# Mutating a minibinder against ycf16

The target is the probable ATP-dependent transporter ycf16 from Cyanophora paradoxa.

Target sequence: MSTEKTKILEVKNLKAQVDGTEILKGVNLTINSGEIHAIMGPNGSGKSTFSKILAGHPAYQVTGGEILFKNKNLLELEPEERARAGVFLAFQYPIEIAGVSNIDFLRLAYNNRRKEEGLTELDPLTFYSIVKEKLNVVKMDPHFLNRNVNEGFSGGEKKRNEILQMALLNPSLAILDETDSGLDIDALRIVAEGVNQLSNKENSIILITHYQRLLDYIVPDYIHVMQNGRILKTGGAELAKELEIKGYDWLNELEMVKK

Starting binder sequence: DDDDDDDEEEIKEEFVKFMKDIFKGALKSSGLSAEQIKEIVDKIDEQEKKHDDLEELFENLFDYLFYIMLYIVPDPKVRRKAFKKLRKFFKRR

Predicted structure:
């Protein structure tokens, strides 16, 4: 008897377009629970389009294929329903929200989930105690809880706030789009520490990046290299070193030779 | 066509008005104060000014709506209705 891995996400021949232009041209990807996957590729490869399709962004249109999350058709769920089903999406450029403090924002989200699960809402003091413990995980200064969501935050502070949100929501699948490339070394370490502390056998993480240095700190189980809307190569963590040495140019040659 | 720039600006104005209506409707049951709701809705005008490109504006306001629906709006019927309206807007285009 073999030990079965539980599939959490299965993407089958996914095709998608934006404004009539086909961007994803047949993506195949399987993610099992407990795995860390990295999707890499040059700008324009389709990486961000893939994350937008998973989020349910209506400007991005699926033209073929299917996406199963926990064996259910993800495409039938509205964007926030996907998140409530356990898909956490960290956008490439986190949104600032005026008029709402970070702590109130987090409390509302947490209590909305509790209400849907039939649990009593937490009062503000009890919720603060829970958040305070999570702040230690992400090494975030508590003063940021009293500021408006992401307003005036540095890139690193926004990243810590995203990890805090992930720690509080405890998703089954987290999609972290790290293609912004504006992270300094300290911010990079903060993201890596948060991911490494929160990753476990019951959740899965997709990192979207073209920055090989991030993978020095977060060792993925699989690396997928995307180009021209397709995954051309999948390998283990060692593939990052190959990409560092060869760059992405050899993928053009690989794509042509396979034909 | 000489009207292409005017058409894009008209689409942006229509989209912004459409999104403001969605936000105002959805936030009524949020428990936020009228001042807080106004600040959230007024941010939409800031996004329109920041983003000359229509695609960028669509993406940023979608992300904004997504965060509001996920974290702030408690009623699932209100959330589903908002996204259904948004899908209809994009299908008309």
């Amino acid at each position: 008897m073999s030990t079965e891995k539980t599939k959490i996400l299965e993407v089958k021949n996914l095709k998608a377009q934006v404004d009539g232009t086909e961007i994803l041209k047949g993506v195949n990807l399987t993610i099992n629970s407990g795995e860390i996957h990295a999707i890499m590729g040059p700008n324009g490869s389709g990486k961000s389009t893939f994350s937008k399709i998973l989020a349910g962004h209506p400007a991005y249109q699926v033209t073929g294929g299917e996406i199963l999350f926990k064996n259910k058709n993800l495409l039938e769920l509205e964007p926030e329903e996907r998140a409530r089903a356990g898909v956490f999406l960290a956008f490439q450029y986190p949104i600032e929200i005026a008029g709402v403090s970070n702590i109130d924002f987090l409390r509302l989200a947490y209590n909305n989930r509790r209400k849907e699960e039939g649990l009593t809402e937490l009062d503000p003091l009890t919720f603060y105690s829970i958040v305070k413990e999570k702040l230690n995980v992400v090494k975030m200064d508590p003063h940021f809880l009293n500021r408006n969501v992401n307003e005036g935050f540095s890139g690193g502070e926004k990243k810590r706030n995203e990890i805090l949100q992930m720690a509080l929501l405890n998703p089954s699948l987290a999609i972290l789009d790290e293609t912004d490339s504006g992270l300094d070394i300290d911010a990079l370490r903060i993201v890596a520490e948060g991911v490494n502390q929160l990753s476990n056998k019951e959740n899965s993480i997709i990192l979207i990046t073209h920055y090989q240095r991030l993978l020095d700190y977060i060792v993925p189980d699989y690396i997928h290299v995307m180009q021209n809307g397709r995954i051309l190569k999948t390998g283990g963590a060692e593939l990052a070193k190959e990409l560092e040495i060869k760059g992405y140019d050899w993928l053009n040659e690989l794509e042509m030779v396979k034909k | 066509d000489d009207d292409d720039d005017d058409d894009e600006e008209e689409i942006k104005e229509e989209f912004v008005k459409f999104m403001k209506d969605i936000f105002k409707g959805a936030l009524k049951s949020s428990g936020l104060s009228a001042e807080q709701i106004k600040e959230i809705v007024d941010k939409i005008d800031e996004q329109e000014k920041k983003h000359d490109d229509l695609e960028e504006l669509f993406e940023n306001l979608f992300d904004y709506l997504f965060y509001i629906m996920l974290y702030i709006v408690p009623d699932p019927k209100v959330r589903r209705k908002a996204f259904k309206k948004l899908r209809k807007f994009f299908k008309r285009r």

Nothing here comes from an experiment: every structure and every effect on binding is a computed prediction.

## The edges of the interface and binder helix 4

Step 1 is E39Q+R87K. Binder E39, in helix 2, hydrogen-bonds to the backbone of target G99, while binder R87, in helix 4, forms a salt bridge with target E78. Is the variant expected to hold the target as well as before?

Prediction: Yes, about as well. Q39 keeps the hydrogen bond and also touches target A98, and K87 keeps the salt bridge, so each seems to do the old job. The starting design remains the incumbent, the best design so far and the one that receives the next mutation.

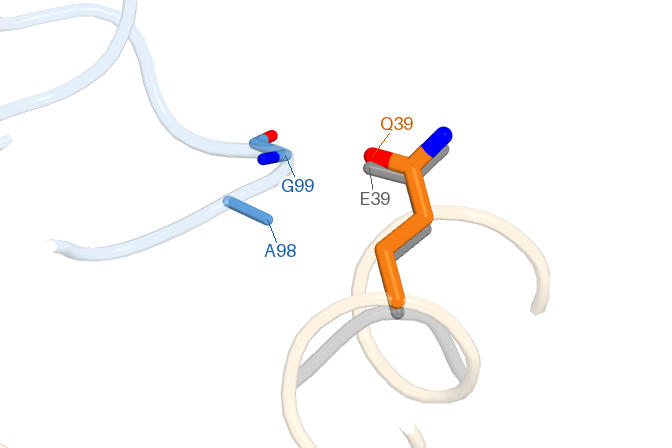
E39Q beside target A98 and G99, with the old side chain gray, the new one orange and target residues blue. Only one of the repeated predictions is pictured each time, with dashes for its possible hydrogen bonds; a bond that most other predictions lack is treated as absent in the text.

Step 2 is F83V. Binder F83, in helix 4, rests against target E78, P79 and E80. Would the modelled binding be weaker than the incumbent's, or stronger?

Prediction: Weaker, most likely. V83 makes no lasting contact, and binder E59, D63 and R80 lose polar links to target Y60, K52 and E81, respectively. Valine is probably too short to brace the helix against the target. F83 stays.

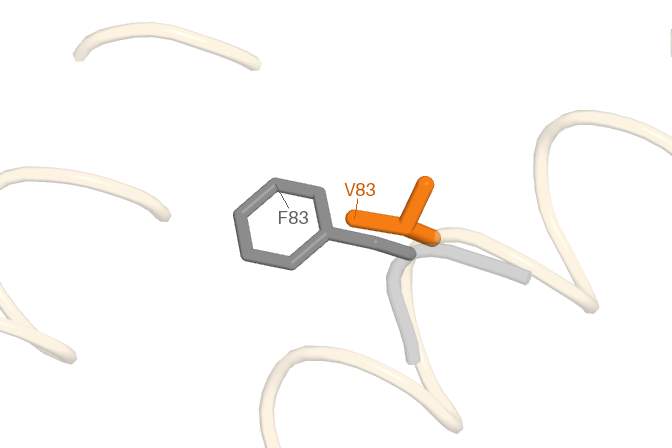
F83V, with the old binder laid onto the new pose and no target residue near enough to draw.

Step 3 is R79K. Binder R79, in helix 4, forms salt bridges with target E80 and E116 but lies near the positive target R84. Is the variant predicted to bind more strongly?

Prediction: Yes, it appears to, and R79K joins the incumbent. K79 still touches E80 and pairs with E116, but no longer sits close to R84. Binder F66 also gains contact with target H57 and P58. Relief from repulsion may outweigh the lost E80 salt bridge.

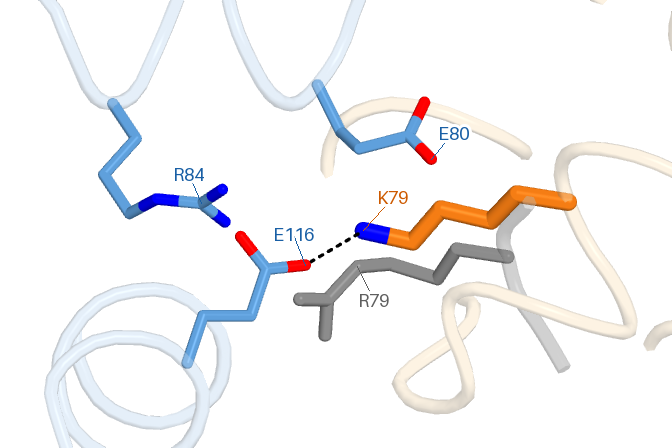
R79K with target E80, R84 and E116.

Step 4 is F83D. In the incumbent, the ring of binder F83 lies against target P58 and P79. What does the mutation do to the computed affinity?

Prediction: It lowers it sharply, and F83 stays. The variant cannot be placed reliably on the target, so its contacts are unknown. Taken with valine's result, this suggests that the two prolines favor a large nonpolar partner.

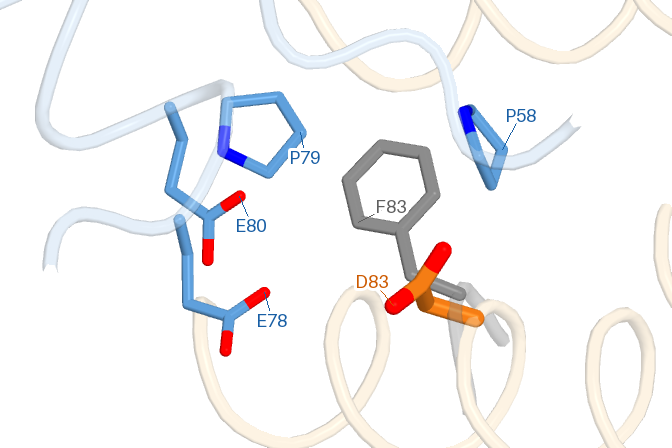
F83D with target P58, E78, P79 and E80.

## The hydrophobic patch around target I97 and F105

Step 5 is I72L. Binder I72, at the end of helix 3, touches target F105 and makes a backbone hydrogen bond to target N112. Is the I72L version expected to be a better binder than the incumbent?

Prediction: Yes, it is the better binder, and I72L is carried forward. L72 touches both F105 and L108 of the target, though the N112 bond is gone. Leucine branches farther from the backbone than isoleucine, which may let it cover more of this nonpolar surface.

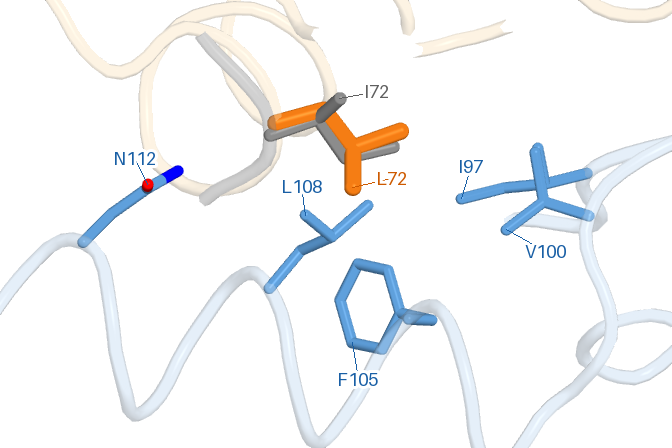
I72L with target I97, V100, F105, L108 and N112.

Step 6 is I40W+L70I. Binder I40, in helix 2, nestles against target I97 and V100, and binder L70, in helix 3, meets target P79 and E80. Does the pair weaken the predicted binding?

Prediction: Yes, greatly, and neither mutation is kept. W40 retains only I97, I70 merely grazes target P79 and A83, and binder E39 and K43 lose links to target G99 and E151, respectively. Bulky tryptophan may displace helix 2, or isoleucine may fit poorly, but this step cannot separate the two.

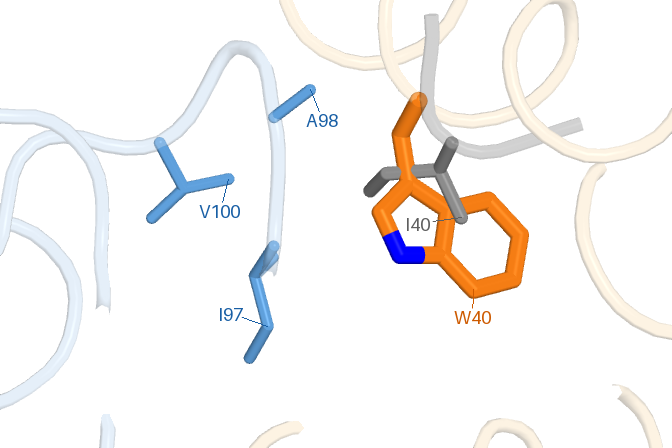
I40W with target I97, A98 and V100.

Step 7 is Y64R. Binder Y64, in helix 3, leans on target I95. Is the variant predicted to hold on as well as the incumbent?

Prediction: No, it holds on far less well, so Y64 stays. R64 still touches I95 and adds a hydrogen bond to the backbone of target E96, while binder L86 and F90 lose contact with target A59 and D19, respectively. These contacts do not explain so large a drop, though placing a charge against nonpolar I95 may be costly.

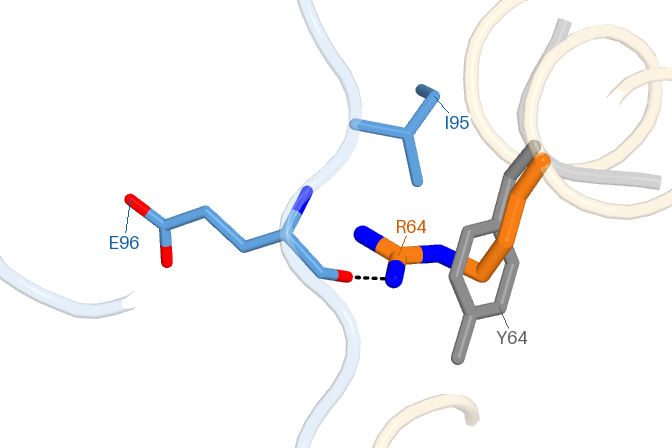
Y64R with target I95 and E96.

Step 8 is Y67I+L86M. Binder Y67, in helix 3, sits among target F91, I95, I97 and F105 and hydrogen-bonds to target Q165. Binder L86, in helix 4, touches target P58 and A59. Would the modelled binding be weaker or stronger?

Prediction: Probably neither; it is roughly equal, and the incumbent stands. I67 keeps F91 and F105, and M86 keeps P58. The tyrosine's hydrogen bond seems dispensable in this pairing, although one mutation could be offsetting the other.

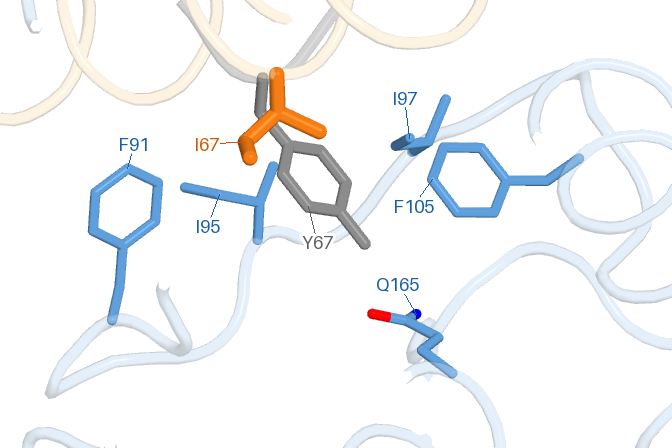
Y67I with target F91, I95, I97, F105 and Q165.

Step 9 is Y67M+Y71F. Binder Y67 has the same nonpolar partners and bond to Q165. One turn along, binder Y71 contacts target F105, A109 and L169, with a backbone hydrogen bond to N112. Is this variant predicted to bind more strongly?

Prediction: No, it appears to bind much more weakly, and both tyrosines stay. M67 loses target I97 and Q165, whereas F71 keeps its partners and adds contact with Q165 and a backbone bond to A109. Methionine's flexibility or the missing hydroxyl at 71 could matter, but neither is tested alone.

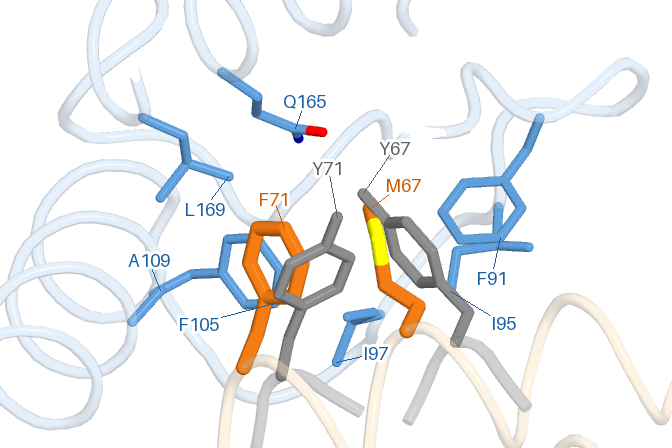
Y67M+Y71F with target F91, I95, I97, F105, A109, Q165 and L169.

Step 10 is Y67V, changing only the binder tyrosine that spans target F91, I95, I97, F105 and Q165. What happens to the predicted affinity?

Prediction: It falls, and Y67 is retained. V67 reaches neither I97 nor Q165. Isoleucine loses those too without a net penalty in step 8, so these contacts alone do not explain the result. Valine may fill too little space, or L86M may compensate in that earlier pair.

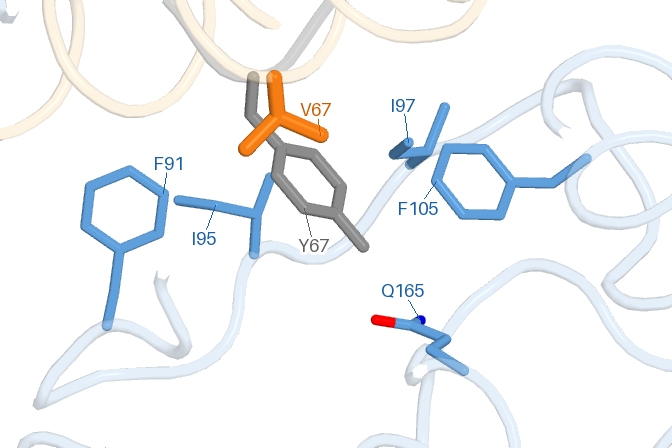
Y67V with target F91, I95, I97, F105 and Q165.

## The rim and the surface around target P58 and P79

Step 11 is E39K+F90L. Binder E39 touches target A98 and G99 and hydrogen-bonds to the G99 backbone. Binder F90, in helix 4, lies against target D19 and A59. Should we expect a better binder than the incumbent?

Prediction: Yes, this version is better, and both mutations are carried forward. K39 keeps A98 and G99 without the hydrogen bond, and L90 keeps only A59, so the contacts do not explain the gain. Lysine may suit a region holding the acidic target E96 and E151, but neither mutation can be credited alone.

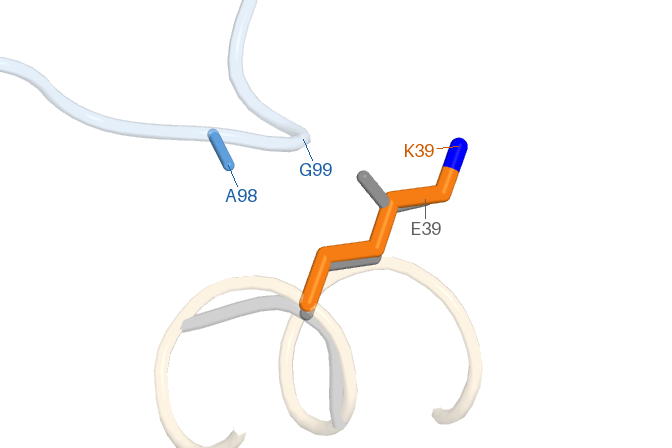
E39K with target A98 and G99.

Step 12 is L70I+P76H. Binder L70 rests on target P79 and E80, while binder P76, in helix 4, only brushes target E80 and E116. Does the pair make the modelled binding weaker?

Prediction: Yes, weaker, and the incumbent stands. I70 trades P79 for target A83, and H76 hydrogen-bonds to target E80 and R84, yet binder F66 loses target G56 and P58. The new bonds may not repay the disturbed packing. Both variants containing L70I fare worse, which casts suspicion on it without isolating it.

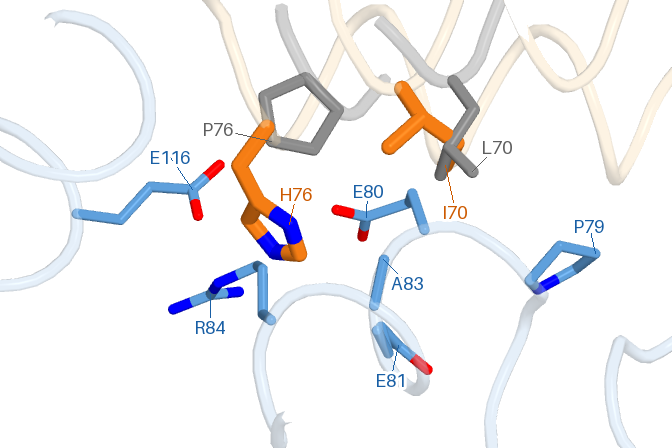
L70I+P76H with target P79, E80, E81, A83, R84 and E116.

Step 13 is F66Y+P76A. Binder F66, in helix 3, is surrounded by target A55, G56, H57, P58, P79 and F91, while binder P76 skims target E80 and E116. Is the variant expected to keep its hold on the target?

Prediction: No, it holds on less well, and neither mutation is kept. Y66 loses G56, H57 and P58, and A76 makes only glancing contact. The pocket may lack room for a hydroxyl, although losing the proline, which also happens in step 12, could contribute.

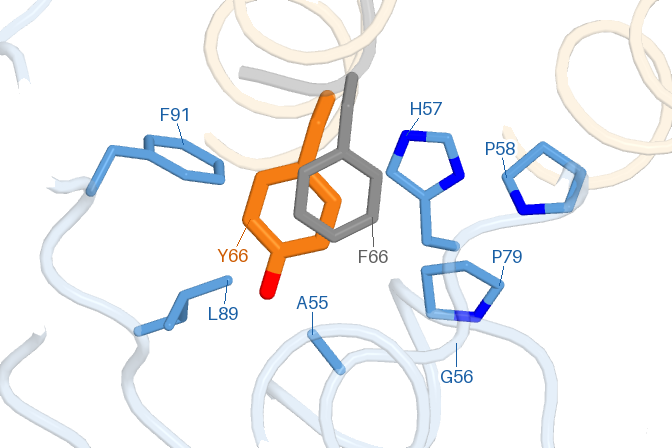
F66Y with target A55, G56, H57, P58, P79, L89 and F91.

Step 14 is N60T. Binder N60, in helix 3, has no lasting contact with the target. Would the computed binding be weaker or stronger?

Prediction: Probably neither, so the incumbent is unchanged. T60 does not engage the target either, which likely explains why the swap matters little.

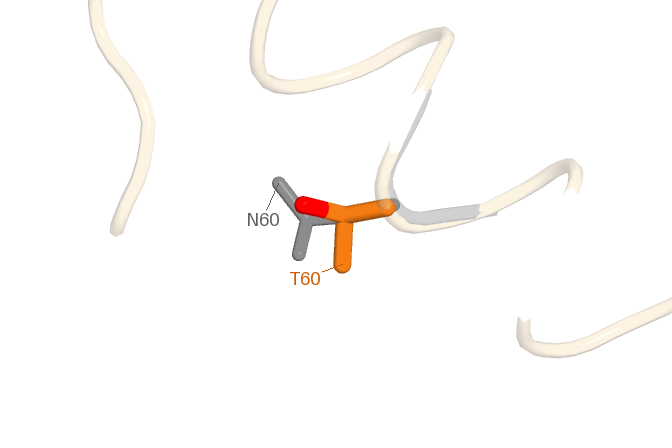
N60T, with no target residue near enough to draw.

## The whole interface

The best design carries E39K+I72L+R79K+F90L and is predicted to bind far better than the starting design.

Final sequence: DDDDDDDEEEIKEEFVKFMKDIFKGALKSSGLSAEQIKKIVDKIDEQEKKHDDLEELFENLFDYLFYIMLYLVPDPKVKRKAFKKLRKFLKRR

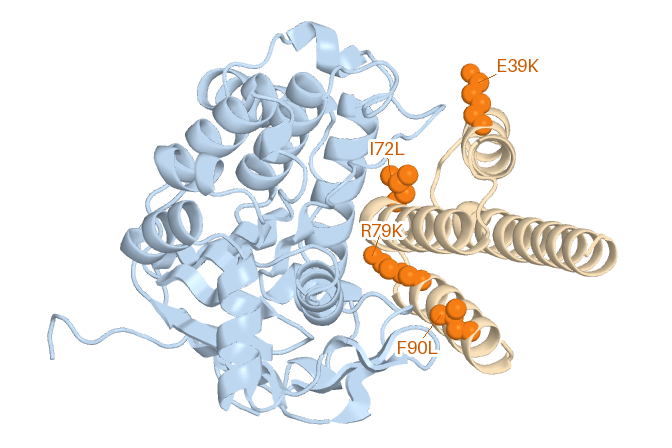
The final complex, with the target pale blue, the binder pale orange and the side chains that differ from the start as orange spheres.

The predictions favor a nonpolar, largely aromatic face on binder helix 3. Y64 covers target I95, F66 fills the pocket beside target P58 and F91, and L70 meets target P79. Y67 and Y71 gather around target F105, where leucine at 72 does better than isoleucine. Position 67 appears to need bulk, though isoleucine is tolerated alongside L86M. On either flank, binder I40 meets target I97 and V100, and the ring of F83 covers target P58 and P79.

Around this core, the favored design pairs opposite charges: binder D63 with target K52, K43 with target E96 and E151, and K79 with target E116, clear of target R84. K39 and L90 are favored as a pair.

The predictions argue against a small or acidic residue at binder position 83, arginine at 64 and valine at 67, and against the combinations I40W+L70I, Y67M+Y71F, L70I+P76H and F66Y+P76A. On this target, they favor preserving close nonpolar packing over adding hydrogen bonds.